Edits to a nanobody against a CELSR3 cadherin domain

The target is a cadherin domain of cadherin EGF LAG seven-pass G-type receptor 3 (CELSR3).

Target sequence: QSAHYSVSVNEDRPMGSTIVVISASDDDVGENARITYLLEDNLPQFRIDADSGAITLQAPLDYEDQVTYTLAITARDNGIPQKADTTYVEVMVNDVNDNAPQF

Starting nanobody, numbered sequentially rather than by an antibody scheme: EVQLVESGGGLVQPGGSLTLSCAASGFTVSDYTMAWYRQAPGKKRELVAGILDPDLILYMDSVKGRFTISRDNAKNSVYLQMNSLRAEDTAVYYCARFTRPGSLSLRDVDSWGQGTLVTVSS

Predicted structure:
Amino acid sequence: QSAHYSVSVNEDRPMGSTIVVISASDDDVGENARITYLLEDNLPQFRIDADSGAITLQAPLDYEDQVTYTLAITARDNGIPQKADTTYVEVMVNDVNDNAPQF
Amino acid sequence: EVQLVESGGGLVQPGGSLTLSCAASGFTVSDYTMAWYRQAPGKKRELVAGILDPDLILYMDSVKGRFTISRDNAKNSVYLQMNSLRAEDTAVYYCARFTRPGSLSLRDVDSWGQGTLVTVSS
């Protein structure tokens, strides 16, 4: 029942910039007020703000090194029992020279 | 006053196409993150596609390759081109404006349209 999204990002996107903020609603993880976000995998290129769900770029992207990243974002509430939901965002890296002639 | 008016919904056969339009007034669409959501009967409203700027577009994986979100700044409008429609695409489609740049969180939606119904049935 996990949501899956794709976003395309140019490889020259500035470090520290926000890629996207995708957060769960109370209906997705329960009716408790506090929601905490985490990335399930250790990806040095990305960080998530545990409170807001904002995903920021933390290391340079290089199309020739890795063209896609799969981010598994888990939202957890503070209820008992704790409820959680996971969303997947595939980040696809665009080559900056996509419009350049191919020779 | 901020208004979003969706149009273009209707009844279509599987495999068909529709173009949804979201005419905006009271603000400039290029200044905001805009998205399409949909809500099928008995289901929660879900993000279909979002446009944060011309180079940063997000799609739900189940619609990627079939749907295209776009923006026409001269007409102050956002569009959703829907091709290869399937029964599971049946829903009321809503245009949304967000308060924060880069956000596609439901908590940051500050304006919704009234919705336009898309029914995919043979």

Every structure and binding outcome here is a computed prediction, not a measurement.

Round 1 applies L58H and S105L to the starting nanobody, our first incumbent. In CDR2, L58 rests against the target's Y5 and V7. In CDR3, S105 pairs backbones with target V21 and hydrogen-bonds to target S23. Would swapping the incumbent for this variant improve predicted binding?

Result: No, it is a large setback, and the variant cannot be placed reliably on the target. A polar histidine may suit the hydrophobic patch poorly, and leucine lacks serine's hydroxyl, but the two effects cannot be separated.

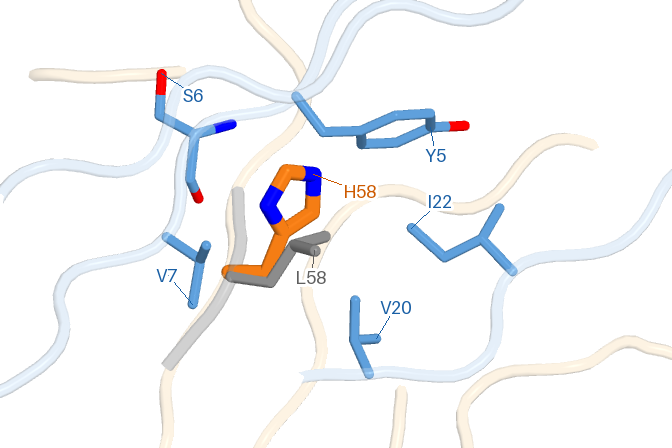
L58H laid onto the earlier design's pose near target Y5, V7, V20 and I22, with the old side chain gray, the new one orange and target residues blue. Each close-up shows one of several predicted models, with close polar atoms joined by dashes; some don't hold up in repeat predictions, and the text doesn't count them.

Round 2 tries S105R alone, replacing the serine that bonds to target V21 and S23 with a long, charged residue. In terms of predicted binding, is this an improvement or a regression?

Result: Neither; it performs on par, and the incumbent stays. R105 lies along target V21, I22 and S23, but serine's hydrogen bonds disappear, as does the contact between binder K44 and target D27. The new packing may roughly repay those losses.

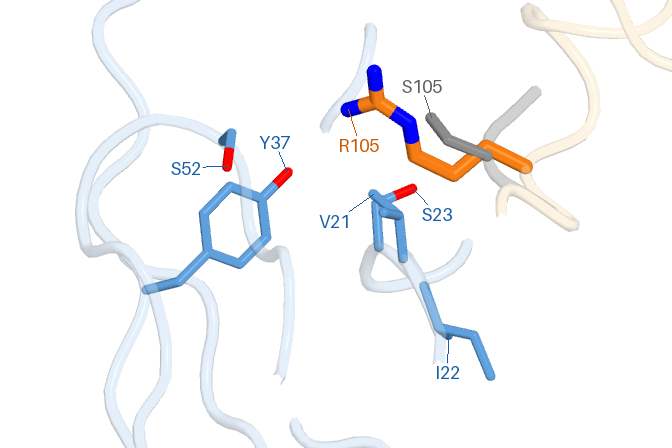
S105R beside target V21, I22, S23 and Y37.

Round 3 makes G102Y in CDR3. The glycine meets the target through a backbone hydrogen bond with V21. Judge the variant: does predicted binding drop?

Result: No, it climbs, and G102Y joins the incumbent. Y102 keeps the backbone bond and settles against target T18. Binder S105 trades its bond with target V21 for one to the backbone of target S23, and binder R107 gains a salt bridge with target D26. The ring probably helps by covering surface that glycine leaves bare.

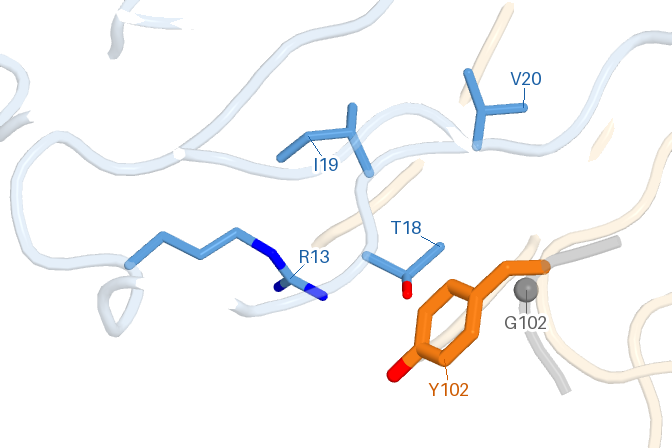
G102Y with target R13, T18, I19 and V20.

Round 4 combines L56Q and Y59F in CDR2. L56 touches the target's V7, R13 and I19, while Y59 pairs its backbone with target S6. Would these edits tighten or loosen the modelled grip?

Result: Neither, likely, so they are not kept. Q56 still touches V7 and hydrogen-bonds to R13 and the I19 backbone, while F59 retains the pairing. The backbone of binder I57 gains a bond to target S8, but the new links to target S23 and D26 from round 3 vanish. Polar gains and losses appear to balance.

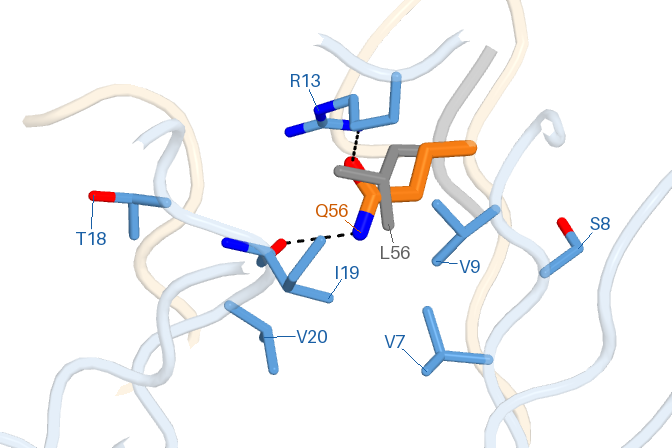
L56Q among target V7, S8, R13 and I19.

Round 5 introduces L104R. This CDR3 leucine leans on target V20 and shares a backbone hydrogen bond with target V21. Would trading the incumbent for this variant improve expected binding?

Result: No, it is a severe setback, with no dependable bound structure. A likely explanation is that arginine brings a charge to a nonpolar spot, where shedding water is costly.

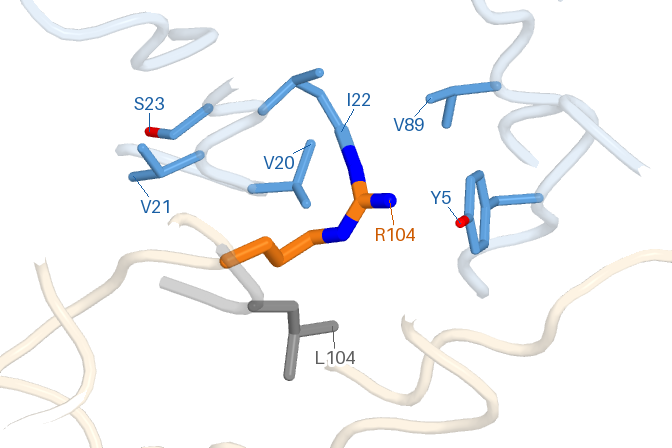
L104R near target Y5, V20, V21 and I22.

Round 6 tests Y59Q. The tyrosine's one steady link to the target is its backbone bond with S6. Is the variant a predicted improvement or a regression over the incumbent?

Result: A regression. Q59 keeps that bond, but binder K64 stops packing against target S6, and binder L104 and S105 lose bonds to the backbones of target V21 and S23. Since phenylalanine is tolerated in round 4, an aromatic ring here may support the binding surface indirectly.

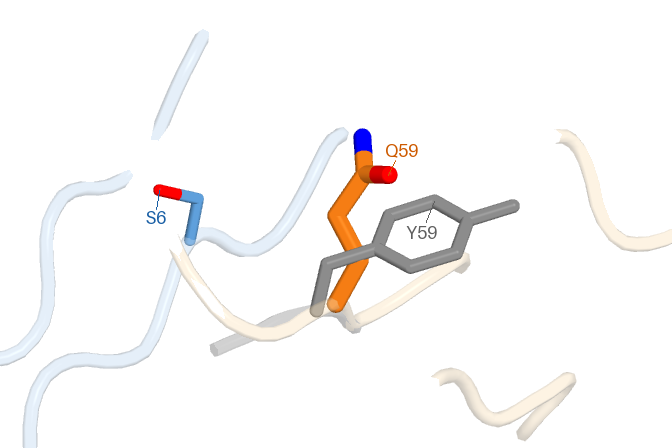
Y59Q next to target S6.

Round 7 pairs L52I with Y59Q. In CDR2, L52 sits against target V20, and Y59 makes the backbone bond with target S6. Judge this pair: does computed binding drop?

Result: Yes, it drops steeply, and no convincing complex emerges. The loss exceeds that from Y59Q alone, suggesting that isoleucine, which branches closer to the backbone, fits poorly beside V20, at least in this combination.

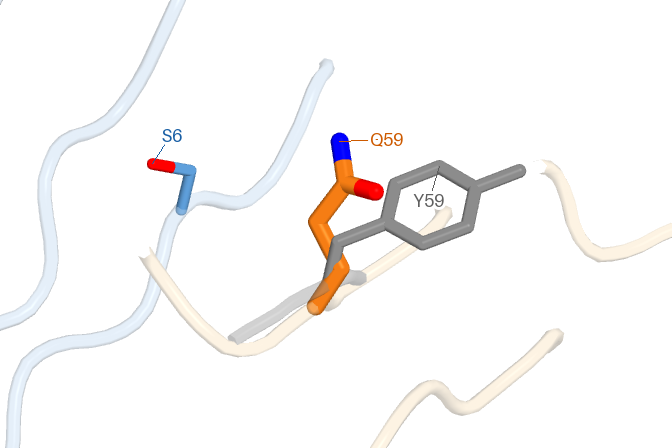
Y59Q, one of this round's two edits, with target S6.

Round 8 makes R107K in CDR3, where the arginine forms a salt bridge with target D26. Would lysine tighten or loosen the predicted grip?

Result: Neither, likely, and arginine stays. K107 keeps the positive charge but finds no lasting partner on the target, which suggests that the salt bridge contributes little.

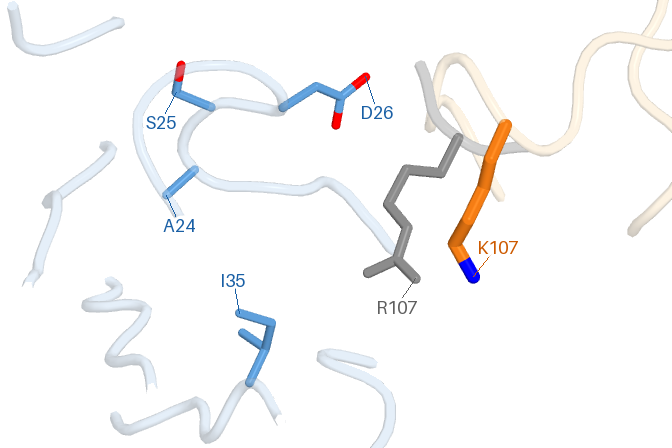
R107K near target A24, S25, D26 and I35.

Round 9 changes neighbours in CDR3 with Y102R and S103G. Y102 covers target T18 and bonds to the backbone of target V21, which S103 only grazes. Would adopting this variant improve modelled binding?

Result: No, it is a major setback, leaving the binder's position uncertain. Losing the ring may remove useful packing, and glycine may make the loop too flexible. Either edit or both could be responsible.

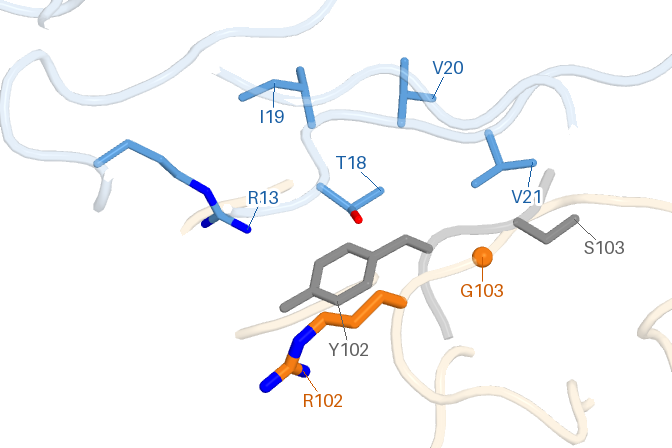
Y102R and S103G with target R13, T18, V20 and V21.

Round 10 brings R100I and R107E to CDR3. R100 just brushes the target's V21 and S52, while R107 pairs with its D26. For predicted binding, is this an improvement or a regression?

Result: Neither; it matches the incumbent, which stays. I100 has no persistent target contact, and E107 hydrogen-bonds to target S23 in place of the salt bridge. Even reversing the charge is tolerated in this pair, again implying that the bridge is dispensable.

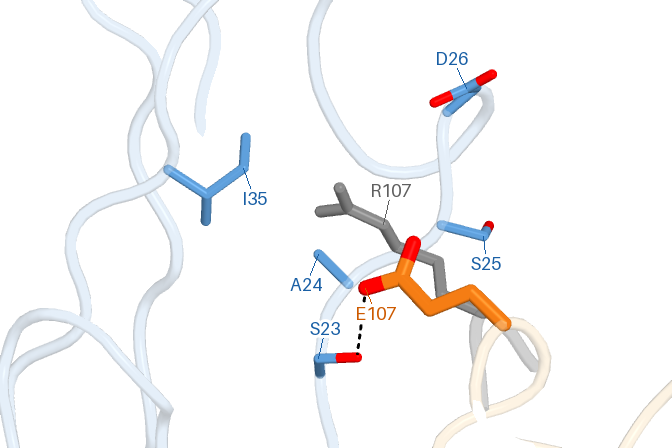
R107E beside target S23, S25, D26 and I35.

Round 11 shortens a CDR2 side chain with L56V. The leucine spans target V7, R13 and I19. Judge the variant: does expected binding drop?

Result: Yes, it drops. V56 still meets R13 and I19 but no longer reaches V7. The longer glutamine of round 4 keeps that contact in a variant that holds level, so reach may matter more here than hydrophobicity alone.

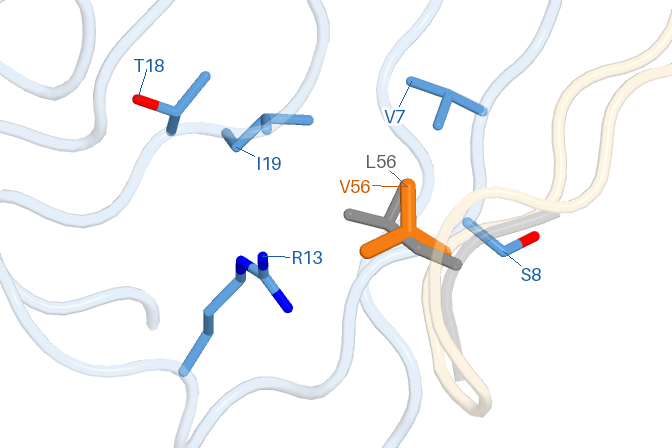
L56V among target V7, R13, T18 and I19.

Round 12 enlarges two residues with L58W and S103F. L58 lies against target Y5 and V7, and S103 has only a glancing contact with target V21. Would the pair tighten or loosen the computed grip?

Result: Loosen it. W58 touches target V7 and V20 and bonds to the backbone of target I19, but leaves Y5. F103 packs against V21, and binder Y102 gains contact with V20. Meanwhile, binder L52 loses V20, and binder L104 and S105 lose bonds to the target backbone. The added bulk seems to displace existing contacts, though neither edit is isolated.

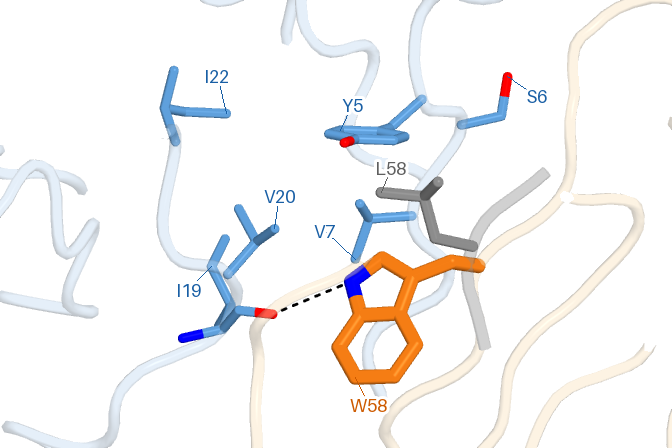
L58W with target Y5, V7, I19 and V20.

Round 13 tries L58F alone, offering target Y5 and V7 an aromatic ring in place of the leucine they contact. Would swapping the incumbent for this variant improve predicted binding?

Result: No, it is a large setback, without a trustworthy bound arrangement. Every variant with a ring at binder position 58 fares worse, so leucine's shape probably matters. The contacts do not explain why the variant carrying the larger tryptophan suffers less.

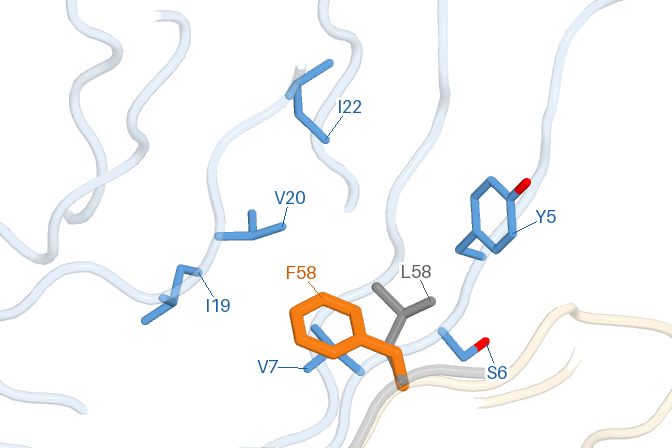
L58F near target Y5, V7, V20 and I22.

Round 14 makes L104W, altering the residue that rests on target V20 and pairs backbones with target V21. In terms of modelled binding, is this an improvement or a regression?

Result: A large regression, and the variant finds no reliable seat on the target. Tryptophan is largely hydrophobic, so charge cannot explain both this outcome and that of L104R. Both replacements may be too big for a space that suits leucine.

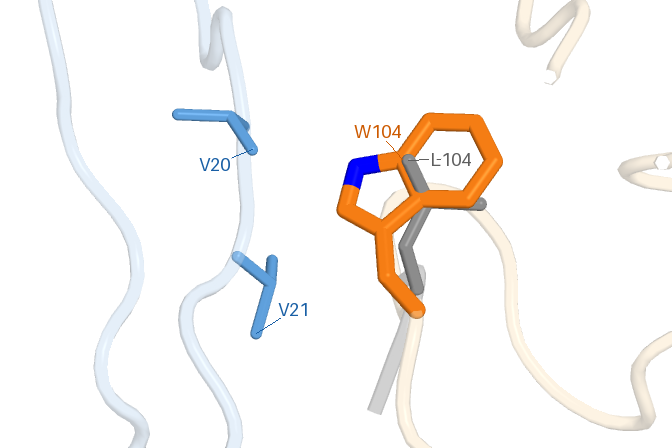
L104W beside target V20 and V21.

Round 15 lengthens an acidic CDR2 residue by one carbon with D53E. The aspartate forms a salt bridge with target R13. Judge the variant: does predicted binding drop?

Result: No, it climbs, and the incumbent now carries D53E alongside G102Y. E53 makes the same salt bridge, while binder S105 loses its bond to the backbone of target S23. The extra length may let the charges meet with less strain, but the contacts alone do not account for the gain.

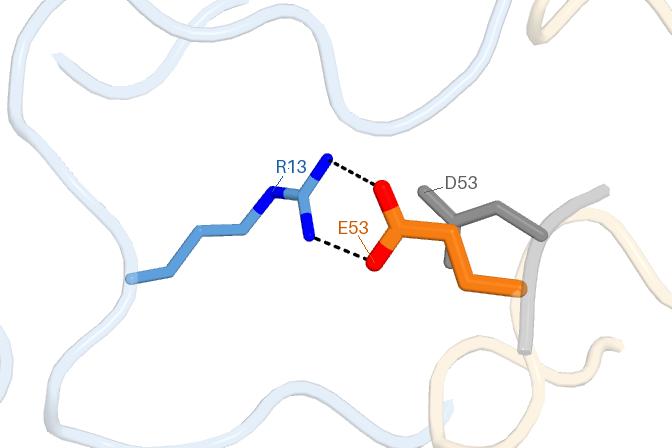
D53E with target R13.

Round 16 combines F98M and S105R in CDR3. F98 has no stable contact with the target, and S105 hydrogen-bonds to target S23. Would these edits tighten or loosen the expected grip?

Result: Tighten it, and both enter the incumbent. M98 also lacks a steady target contact, whereas R105 stretches over target V21, I22 and S23 and hydrogen-bonds to target Y37. That bond is absent in round 2, where S105R is neutral, and may help here. However, M98 or the edits adopted since could be shaping the loop, so the credit belongs to the pair in this background.

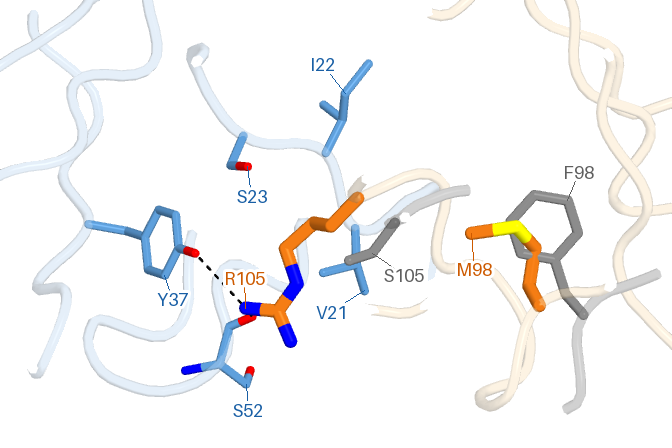
S105R and F98M with target V21, I22, S23 and Y37.

Round 17 applies E53D and R107E. Both current residues make salt bridges, E53 with target R13 and R107 with target D26. Would replacing the incumbent with this variant improve computed binding?

Result: No, it is a setback. D53 keeps its bridge, while E107 only skims target S23. Binder K44 gains contact with target D27, but binder L58 loses target I22, and binder K64 and R105 lose hydrogen bonds to target S6 and Y37. Rounds 10 and 15 point to the shorter acid as the likelier cause, although R107E may also matter here.

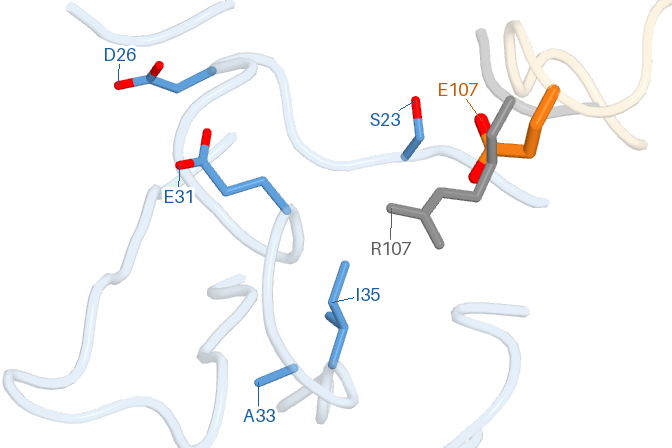
R107E near target S23, D26, E31 and I35.

Round 18 pairs Y102W with R105Y. Y102 contacts target T18 and the backbone of target V21, while R105 covers target V21, I22 and S23 and bonds to target Y37. Is this a predicted improvement or a regression?

Result: A large regression, so the incumbent stands. W102 preserves tyrosine's contacts and adds packing against V21, but Y105 touches only S23. The losses at binder position 105 are a plausible cause, though a cost from tryptophan cannot be excluded.

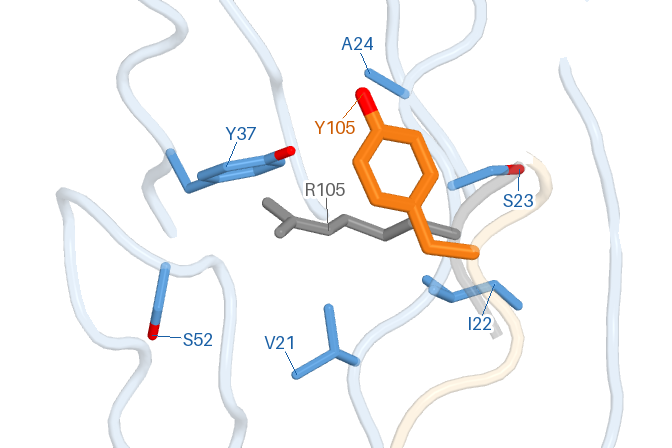
R105Y beside target V21, I22, S23 and Y37.

The best design overall carries D53E, F98M, G102Y and S105R. Its interface is modelled with confidence, and it is predicted to bind far better than the start.

Final sequence: EVQLVESGGGLVQPGGSLTLSCAASGFTVSDYTMAWYRQAPGKKRELVAGILEPDLILYMDSVKGRFTISRDNAKNSVYLQMNSLRAEDTAVYYCARMTRPYSLRLRDVDSWGQGTLVTVSS

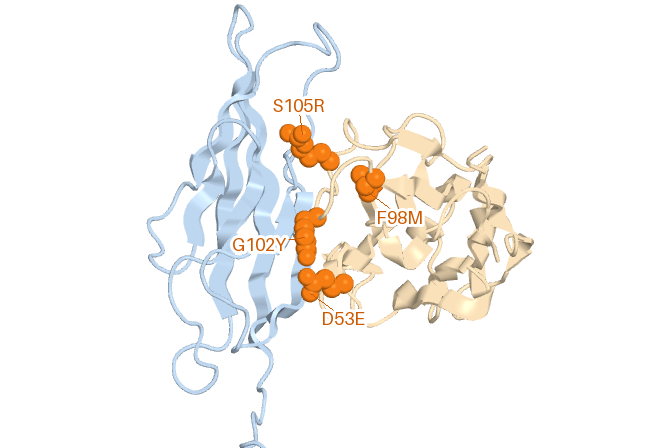
The final complex, with the target pale blue, the binder pale orange and the side chains changed by D53E, F98M, G102Y and S105R as orange spheres.

The predictions favor a binder that pairs backbones with two stretches of the target and fills the space beside them with well-sized side chains. Binder Y59 and D61 bond to target S6 and H4, while binder Y102 and L104 bond to target V21. Leucine is preferred at binder position 58, against target Y5, V7 and I22, and at 104 and probably 52, against target V20. The binder's framework adds contacts through L47, M60 and K64, though no edit tests these or D61.

Around that core, the favored binder has glutamate at 53 for target R13, enough length at 56 to reach target V7, an aromatic ring at 59 and tyrosine at 102 over target T18. Arginine at 105, reaching target Y37, is favored in company with M98. Binder positions 100 and 107 appear more forgiving. The predictions argue against rings at 58, bulky replacements at 104, a shorter residue at 56, glutamine at 59, and the pairs Y102R with S103G and Y102W with R105Y.